Mutations in a nanobody designed against flagellar protein FliT

Target, FliT from Pseudomonadota: MNQIFANLNKLENQMQAAFSNQSWDEVEGVDDSINQYCRELMSLVDRGQVDEADAKQAMDNVMALYRSLIELLKSRKDQAGSQLKRLQSEKEAIRQYSRSTFCK

Starting nanobody: QVQLQESGGGLVQPGGSLRLSCAASGFTSRIILLRWYRQAPGEEREFVAFIFSRTGSTNYADSVKGRFTISRDNGKNTLYLQMNSLKPEDTAVYFCVADARSSEPSWGQGTQVTVSS

Predicted structure:
């Protein structure tokens, strides 16, 4: 069983809870962890050490979650612009990697 | 393509209750987040509540907290908004919004809620 996928799933659930509770310090910490695991996953893909379809699906899941979080921040107007910029930047990094790697 | 249809709006007296429903139809990708927004005449759209599909985690705008409850029926892809203790300030068109794995959110056409004596 590849632990990286299980860890990403747990972090996505943690992000949903942190965002719902408006626990912004926790959001930042979970965001850092998701970024680290996504970068590790990208490295595993580049080295051929993980199934590419599974990796793409995991990155697509992270991007979909982050798109939803970004929409929430935009529409609520109760968040500092730094949180919005942070989530946008990380989602864009994943998107750029996906486009260059999976020949979309 | 997801299509969302709200229902349950209407005219109600202050202090009354309404339950809004939002039914998803058509072919859908996995839904990540479901939301309710509202818009009063001449104002910008205002966040009301959201629910994450997988965890069921919810949040509410301060103006409705304690009075409104967002929920969903996992079996039917139906989103609900139970609105209690309604005030004239709650008068608006209410929209449901779905964020799926697709690239764009899906918006319903809206249902009018009018709170007036």
């Amino acid at each position: 069983m590849n632990q990286i996928f299980a860890n990403l799933n747990k972090l996505e659930n943690q992000m949903q809870a942190a965002f719902s509770n408006q626990s912004w310090d926790e959001v930042e910490g979970v965001d850092d962890s998701i970024n680290q695991y996504c970068r590790e996953l990208m490295s595993l893909v580049d080295r051929g050490q993980v199934d590419e379809a599974d990796a793409k699906q995991a990155m697509d899941n992270v991007m979909a979650l982050y798109r939803s979080l970004i929409e929430l921040l935009k529409s609520r107007k109760d968040q500092a612009g730094s949180q919005l910029k942070r989530l946008q930047s990380e989602k864009e990094a994943i998107r750029q990697y996906s486009r260059s790697t999976f020949c979309k | 393509q997801v299509q969302l249809q709200e229902s349950g709006g209407g005219l109600v007296q202050p202090g009354g209750s309404l339950r809004l429903s939002c039914a998803a139809s058509g072919f859908t990708s996995r839904i990540i987040l479901l939301r309710w927004y509202r818009q009063a005449p001449g104002e910008e759209r205002e966040f009301v509540a959201f629910i994450f599909s997988r965890t069921g985690s919810t949040n509410y705008a301060d103006s409705v907290k304690g009075r409104f409850t967002i929920s969903r029926d996992n079996g039917k892809n139906t989103l609900y908004l139970q609105m209690n203790s309604l005030k004239p300030e709650d008068t608006a068109v209410y929209f449901c919004v779905a964020d799926a794995r697709s690239s764009e959110p899906s918006w319903g056409q809206g249902t009018q809620v009018t709170v007036s004596s």

The site lay on a mostly helical surface of FliT, taking in residues from Glu12 to Gln22 and from Gln57 to Arg76. It mixed nonpolar side chains, including Phe19, Ala64, Leu65 and Leu72, with polar and charged ones. Residues are numbered sequentially along each chain, not by an antibody scheme. All structures and binding changes described here were computed from predicted interfaces, and none was measured.

1. The first mutant changed the nanobody's threonine 55 to glycine. This CDR2 threonine had rested against the target's Asn13 and Gln16 and hydrogen-bonded to Gln16. The modelled interaction got weaker. Glycine kept no steady contact with FliT, and the nanobody's Phe52 also lost its contact with target Leu69. Removing a side chain that offered both a hydroxyl and some packing surface probably explained the loss. The starting sequence remained the best design so far.

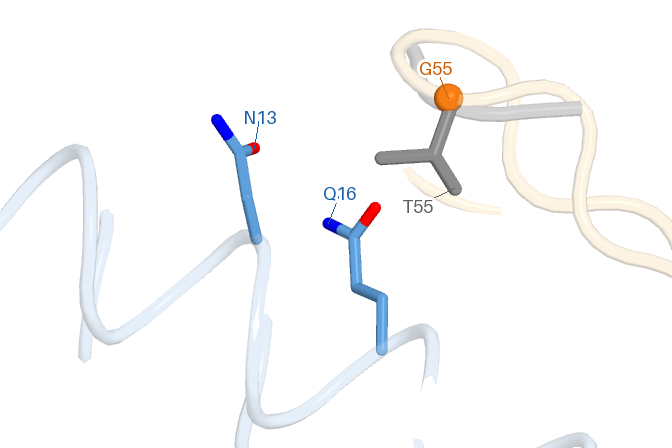
Threonine 55 to glycine near target Asn13 and Gln16, with the old side chain gray, the new one orange and the target's residues blue. In every panel, a dashed line is a polar contact in that particular model; the text follows the consensus of the predictions, so the two can differ.

2. In CDR3, arginine 101 was mutated to tyrosine. The arginine had hydrogen-bonded to the target's Asn61 and lain against Ala64. The mutant ranked about the same and was not kept. Tyrosine held on to Ala64 and touched target Asp60, to which it also hydrogen-bonded, so one polar contact seemed to have replaced another of similar worth.

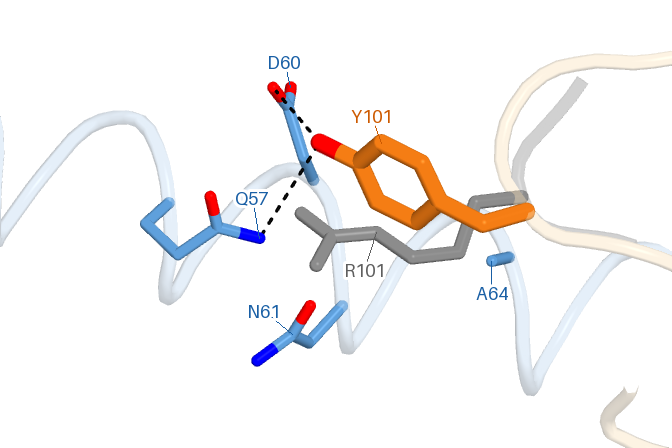
Arginine 101 to tyrosine, with target Gln57, Asp60, Asn61 and Ala64.

3. Threonine 55 to aspartate revisited the CDR2 residue that met the target's Asn13 and Gln16. This mutant ranked far worse and was dropped. It could not be placed reliably on FliT, so its contacts were unknown. Aspartate lacks threonine's methyl group and hydrogen-bond donor, and its charge may have been unwelcome near target Glu12. Together with the glycine result, this suggested that threonine's own chemistry mattered.

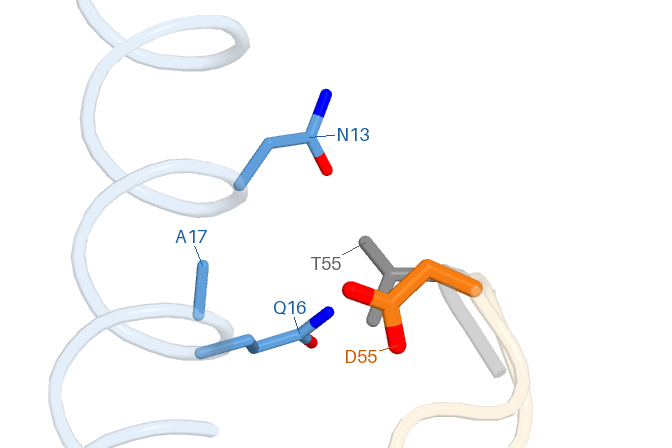
Threonine 55 to aspartate, with target Asn13, Gln16 and Ala17.

4. Serine 57 to alanine in CDR2 was combined with glutamate 104 to proline in CDR3. The serine had only grazed the target's Gln16, Ala17 and Ser20, and the glutamate had no lasting contact. The modelled interface was essentially unchanged, and neither mutation was retained. Ala57 still brushed Gln16 and Ser20, while Pro104 did not engage FliT. Both positions appeared peripheral in this design.

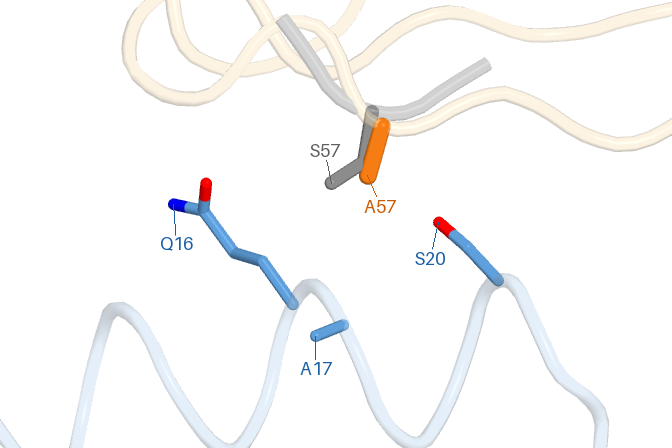
Serine 57 to alanine, with target Gln16, Ala17 and Ser20.

5. This mutant paired arginine 54 to phenylalanine with serine 57 to glutamate, both in CDR2. Arg54 had formed a salt bridge with the target's Glu12 and a hydrogen bond with Asn13, while Ser57 lightly met Gln16, Ala17 and Ser20. The pair was expected to reduce affinity sharply and was discarded. No dependable binding arrangement emerged. Losing the salt bridge or fitting a longer, charged side chain at 57 could each have been responsible, and the effects could not be separated.

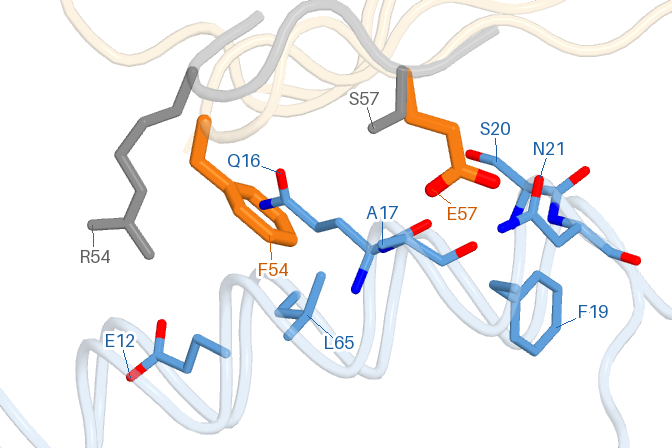
Arginine 54 to phenylalanine and serine 57 to glutamate, laid onto the earlier design's pose, with target residues including Glu12, Gln16, Ala17 and Ser20.

6. Proline 105 to tyrosine altered a CDR3 residue that had sat against the target's Glu71. The ranking hardly moved, and proline stayed. The tyrosine found no stable partner, but the backbone of nanobody Ala100 gained a hydrogen bond to target Arg67. A small adjustment of the loop may have offset the lost contact.

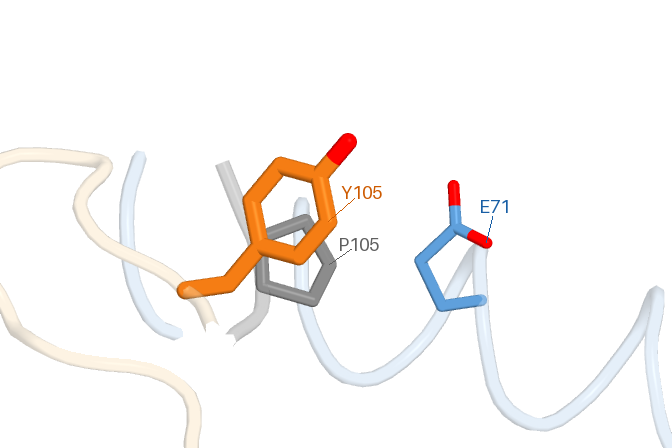
Proline 105 to tyrosine, with target Glu71.

7. Phenylalanine 50 to methionine in CDR2 came with aspartate 99 to alanine in CDR3. The ring had pressed against the target's Ser20 and Leu72, and the aspartate had marginal contact with Ser68 and Glu71. The modelled interface deteriorated greatly, so both mutations were left behind. The mutant's position on FliT was uncertain. A flexible methionine may have filled the ring's space poorly, but removing the aspartate could also have contributed.

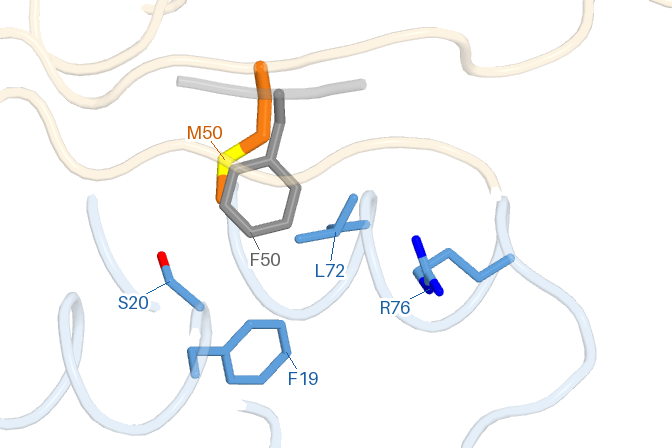
Phenylalanine 50 to methionine, with target Phe19, Ser20, Leu72 and Arg76.

8. In CDR1, isoleucine 32 was shortened to valine. The isoleucine had been in contact with the target's Ala64. The modelled interaction was about as strong as before, and the mutation was not adopted. Valine only skimmed target Ala64, Leu65 and Ser68, which suggested that isoleucine's extra carbon had added little.

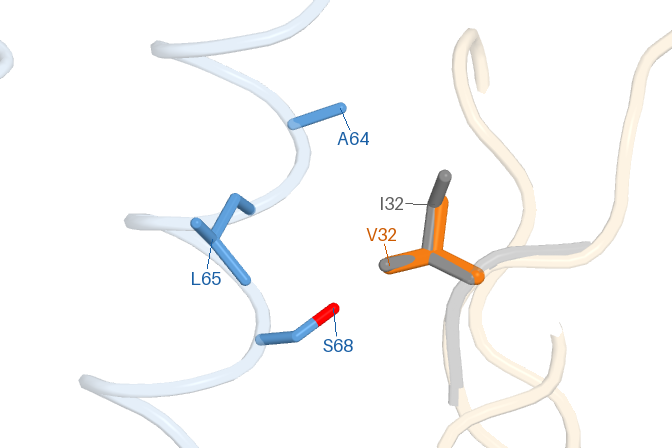
Isoleucine 32 to valine, with target Ala64, Leu65 and Ser68.

9. Phenylalanine 52 to serine was tested together with serine 57 to aspartate. In CDR2, Phe52 had lain against the target's Gln16 and Leu69, with Ser57 at the fringe of Gln16, Ala17 and Ser20. The mutant ranked far below the starting sequence, which remained the best design so far. No trustworthy complex was predicted. Losing the aromatic surface was a plausible cause, but so was the new charge: as in mutant 5, an acidic residue at 57 came with a second mutation.

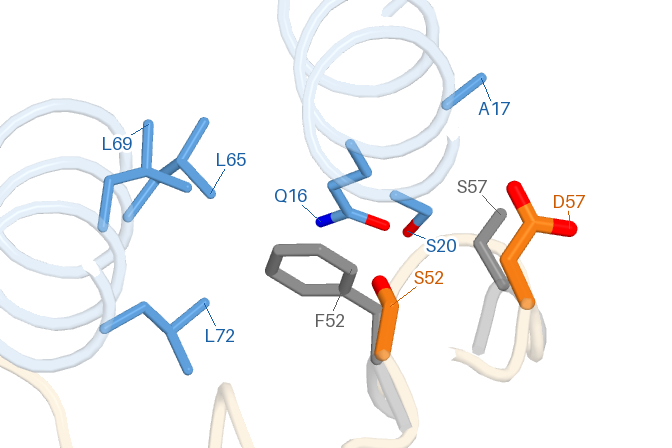
Phenylalanine 52 to serine and serine 57 to aspartate, laid onto the earlier design's pose, with target residues including Gln16, Ser20, Leu65 and Leu69.

10. Alanine 100 to serine added a hydroxyl to a CDR3 residue that just reached the target's Arg67. Predicted affinity stayed level, and alanine was retained. Serine made the same faint contact, and its hydroxyl apparently found no use at the interface.

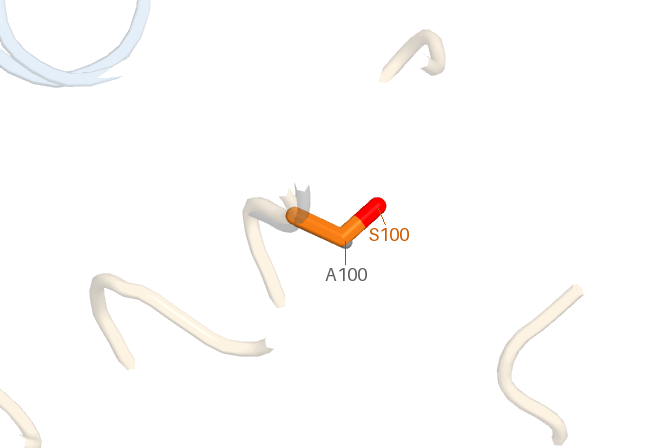
Alanine 100 to serine, with no target residue close enough to be drawn.

11. Further along CDR3, serine 103 was changed to asparagine. The serine had hydrogen-bonded to the target's Arg67 through its backbone. This mutant ranked alongside the best design so far and did not replace it. Asn103 also hydrogen-bonded to Arg67, so the exchange probably preserved much the same interaction.

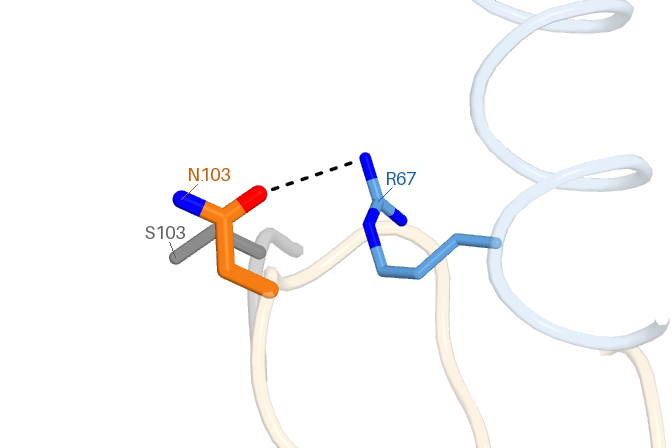
Serine 103 to asparagine, with target Arg67.

12. Isoleucine 32 to phenylalanine returned to the CDR1 position that touched the target's Ala64. The modelled interaction got much stronger, and this mutant became the best design so far. The ring spread across target Ala64, Leu65 and Ser68, probably filling space that isoleucine and valine had left open. Other contacts shifted too. The nanobody's Phe47 gained target Leu72, Phe50 gained Phe19, and the Tyr60 backbone hydrogen-bonded to Arg76. Meanwhile nanobody Leu33 lost Ser68 and Leu72, and Phe52 lost Leu69, so some of the benefit may have come from a reseating of the whole interface.

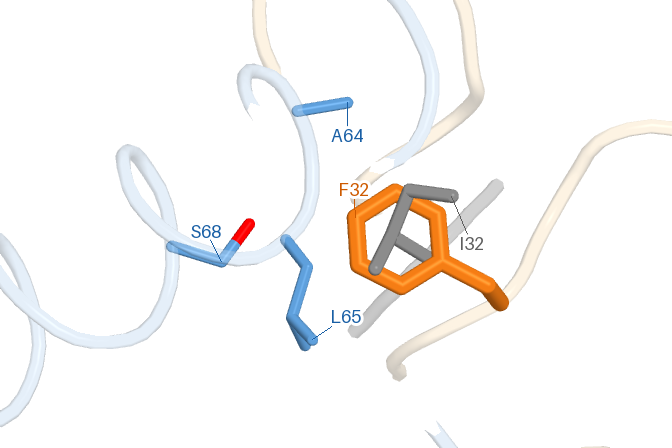
Isoleucine 32 to phenylalanine, with target Ala64, Leu65 and Ser68.

13. With Phe32 in place, arginine 35 was mutated to methionine. This CDR1 arginine had leaned on the target's Leu72. The modelled interface deteriorated markedly, and arginine was kept. Methionine still touched Leu72, but salt bridges disappeared elsewhere, between nanobody Arg101 and target Glu12 and between nanobody Glu104 and target Arg67. Both had been present in the Phe32 design. Arg35 may have helped position CDR3, or supplied a useful positive charge near target Glu71.

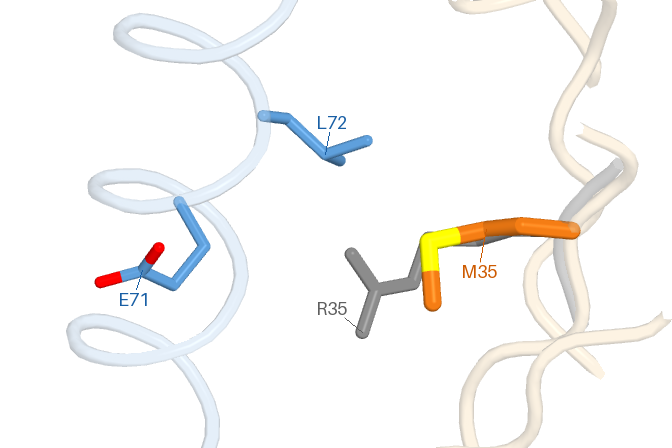
Arginine 35 to methionine, with target Glu71 and Leu72.

14. Arginine 101 to tyrosine was combined with serine 103 to tyrosine. In the Phe32 design, Arg101 had formed a salt bridge with the target's Glu12 and touched Asn61, and the Ser103 backbone had hydrogen-bonded to Arg67. The pair was expected to enhance affinity, and both mutations entered the best design so far. Tyr101 lay against target Asn61 and Ala64, Tyr103 only brushed Arg67, and nanobody Phe47 gained contact with target Ser75. The added packing may have outweighed the lost polar bonds. Neither tyrosine could be credited alone, since Tyr101 by itself had been neutral in the starting design and was not tested singly with Phe32.

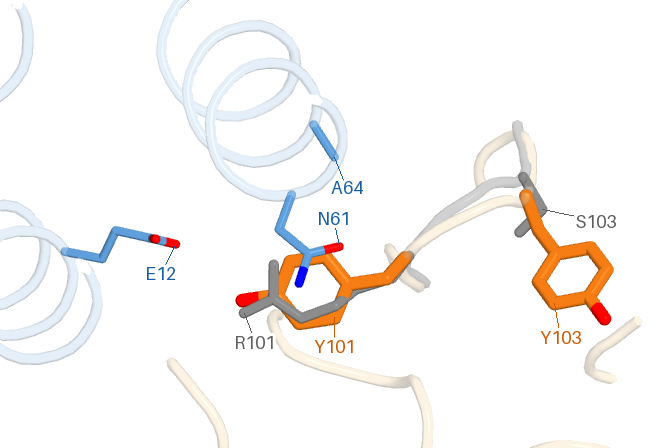
Arginine 101 to tyrosine and serine 103 to tyrosine, with target Glu12, Asn61 and Ala64.

15. Tyrosine 101 to methionine replaced the ring that now covered the target's Asn61 and Ala64. The mutant ranked worse, so tyrosine stayed. Methionine reached Asn61 but not Ala64. In this background a broad, rigid side chain seemed to suit the helix surface better than a slender, uncharged one.

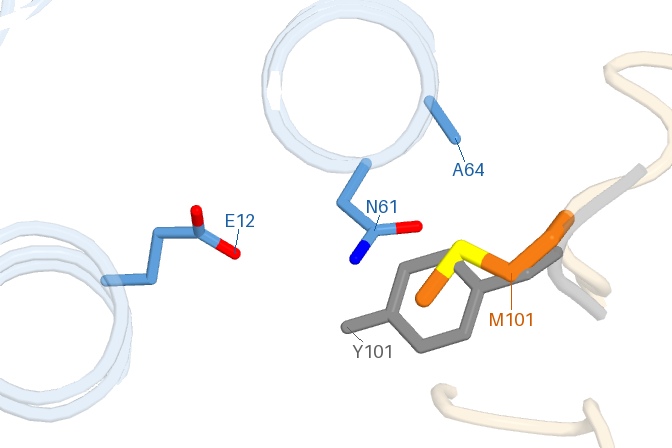
Tyrosine 101 to methionine, with target Glu12, Asn61 and Ala64.

16. In CDR2, asparagine 59 was changed to leucine. Its amide had hydrogen-bonded to the backbone of the target's Ser20 and to Arg76. The modelled interaction weakened, and the mutation was rejected. Leucine rested against target Gln22 and Arg76, while nanobody Phe52 lost its contact with target Leu65. Although similar in size to asparagine, leucine cannot form side-chain hydrogen bonds, which probably mattered in this polar spot.

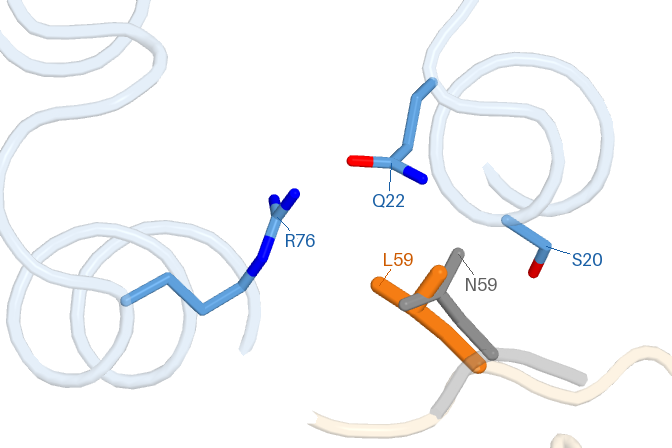
Asparagine 59 to leucine, with target Ser20, Gln22 and Arg76.

17. Phenylalanine 50 to valine changed a CDR2 ring that by then spanned the target's Phe19, Ser20 and Leu72. Predicted affinity fell steeply, and the best design so far stood. Valine retained only Leu72. The nanobody's Phe52 traded Gln16 and Leu65 for Phe19 and Ser20, and Phe32 traded Ala64 for Gln16. The neighbouring rings seemed to have shifted toward the vacated space at the cost of their own contacts. This single mutation supported the need for a large ring at 50, which mutant 7 could only suggest.

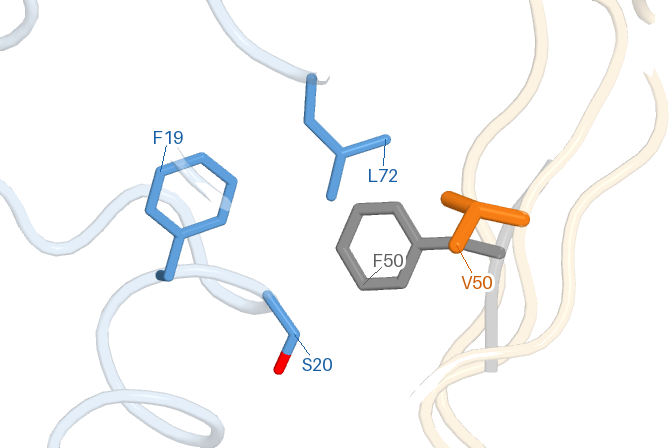
Phenylalanine 50 to valine, with target Phe19, Ser20 and Leu72.

The best design overall was mutant 14, carrying isoleucine 32 to phenylalanine, arginine 101 to tyrosine and serine 103 to tyrosine. It ranked far better than the start, and its interface was predicted with confidence.

Final nanobody: QVQLQESGGGLVQPGGSLRLSCAASGFTSRIFLLRWYRQAPGEEREFVAFIFSRTGSTNYADSVKGRFTISRDNGKNTLYLQMNSLKPEDTAVYFCVADAYSYEPSWGQGTQVTVSS

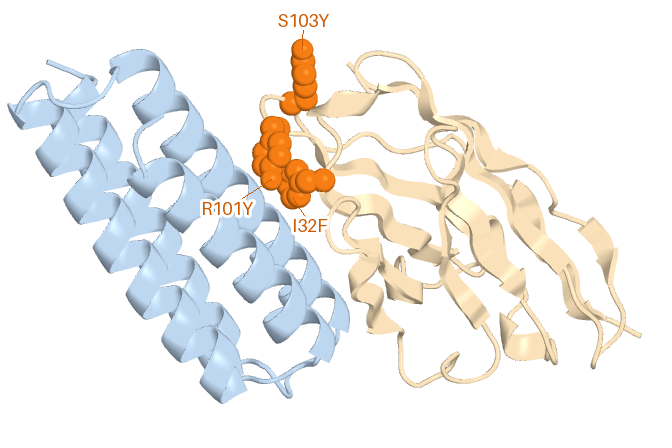
The whole final complex, with the target pale blue, the nanobody pale orange and the side chains that differ from the start as orange spheres.

Against this face of FliT, the predictions favored a binder with an aromatic core. Phe32 covered target Ala64, Leu65 and Ser68, Phe50 covered Phe19, Ser20 and Leu72, and Tyr101 lay on Asn61 and Ala64. Each ranked above a smaller or more flexible alternative. The nanobody's Phe52 and framework Phe47 and Tyr37 extended this surface, though none was tested alone.

Around that core, the predictions favored matched polar groups: Thr55 for target Gln16, Asn59 for the Ser20 backbone and Arg76, and Arg35, which in the final model touched Leu72 and formed a salt bridge with Glu71. Binder positions 100, 103, 104 and 105 tolerated the substitutions tried, although Glu104 later paired with target Arg67 and may have become less dispensable. The changes to avoid, as modelled, were shrinking the ring at 50, replacing Tyr101 with methionine, putting glycine or aspartate at 55, and making 35 or 59 nonpolar. Acidic residues at 57 and the loss of Arg54, Phe52 or Asp99 also called for caution, though these were seen only in double mutants.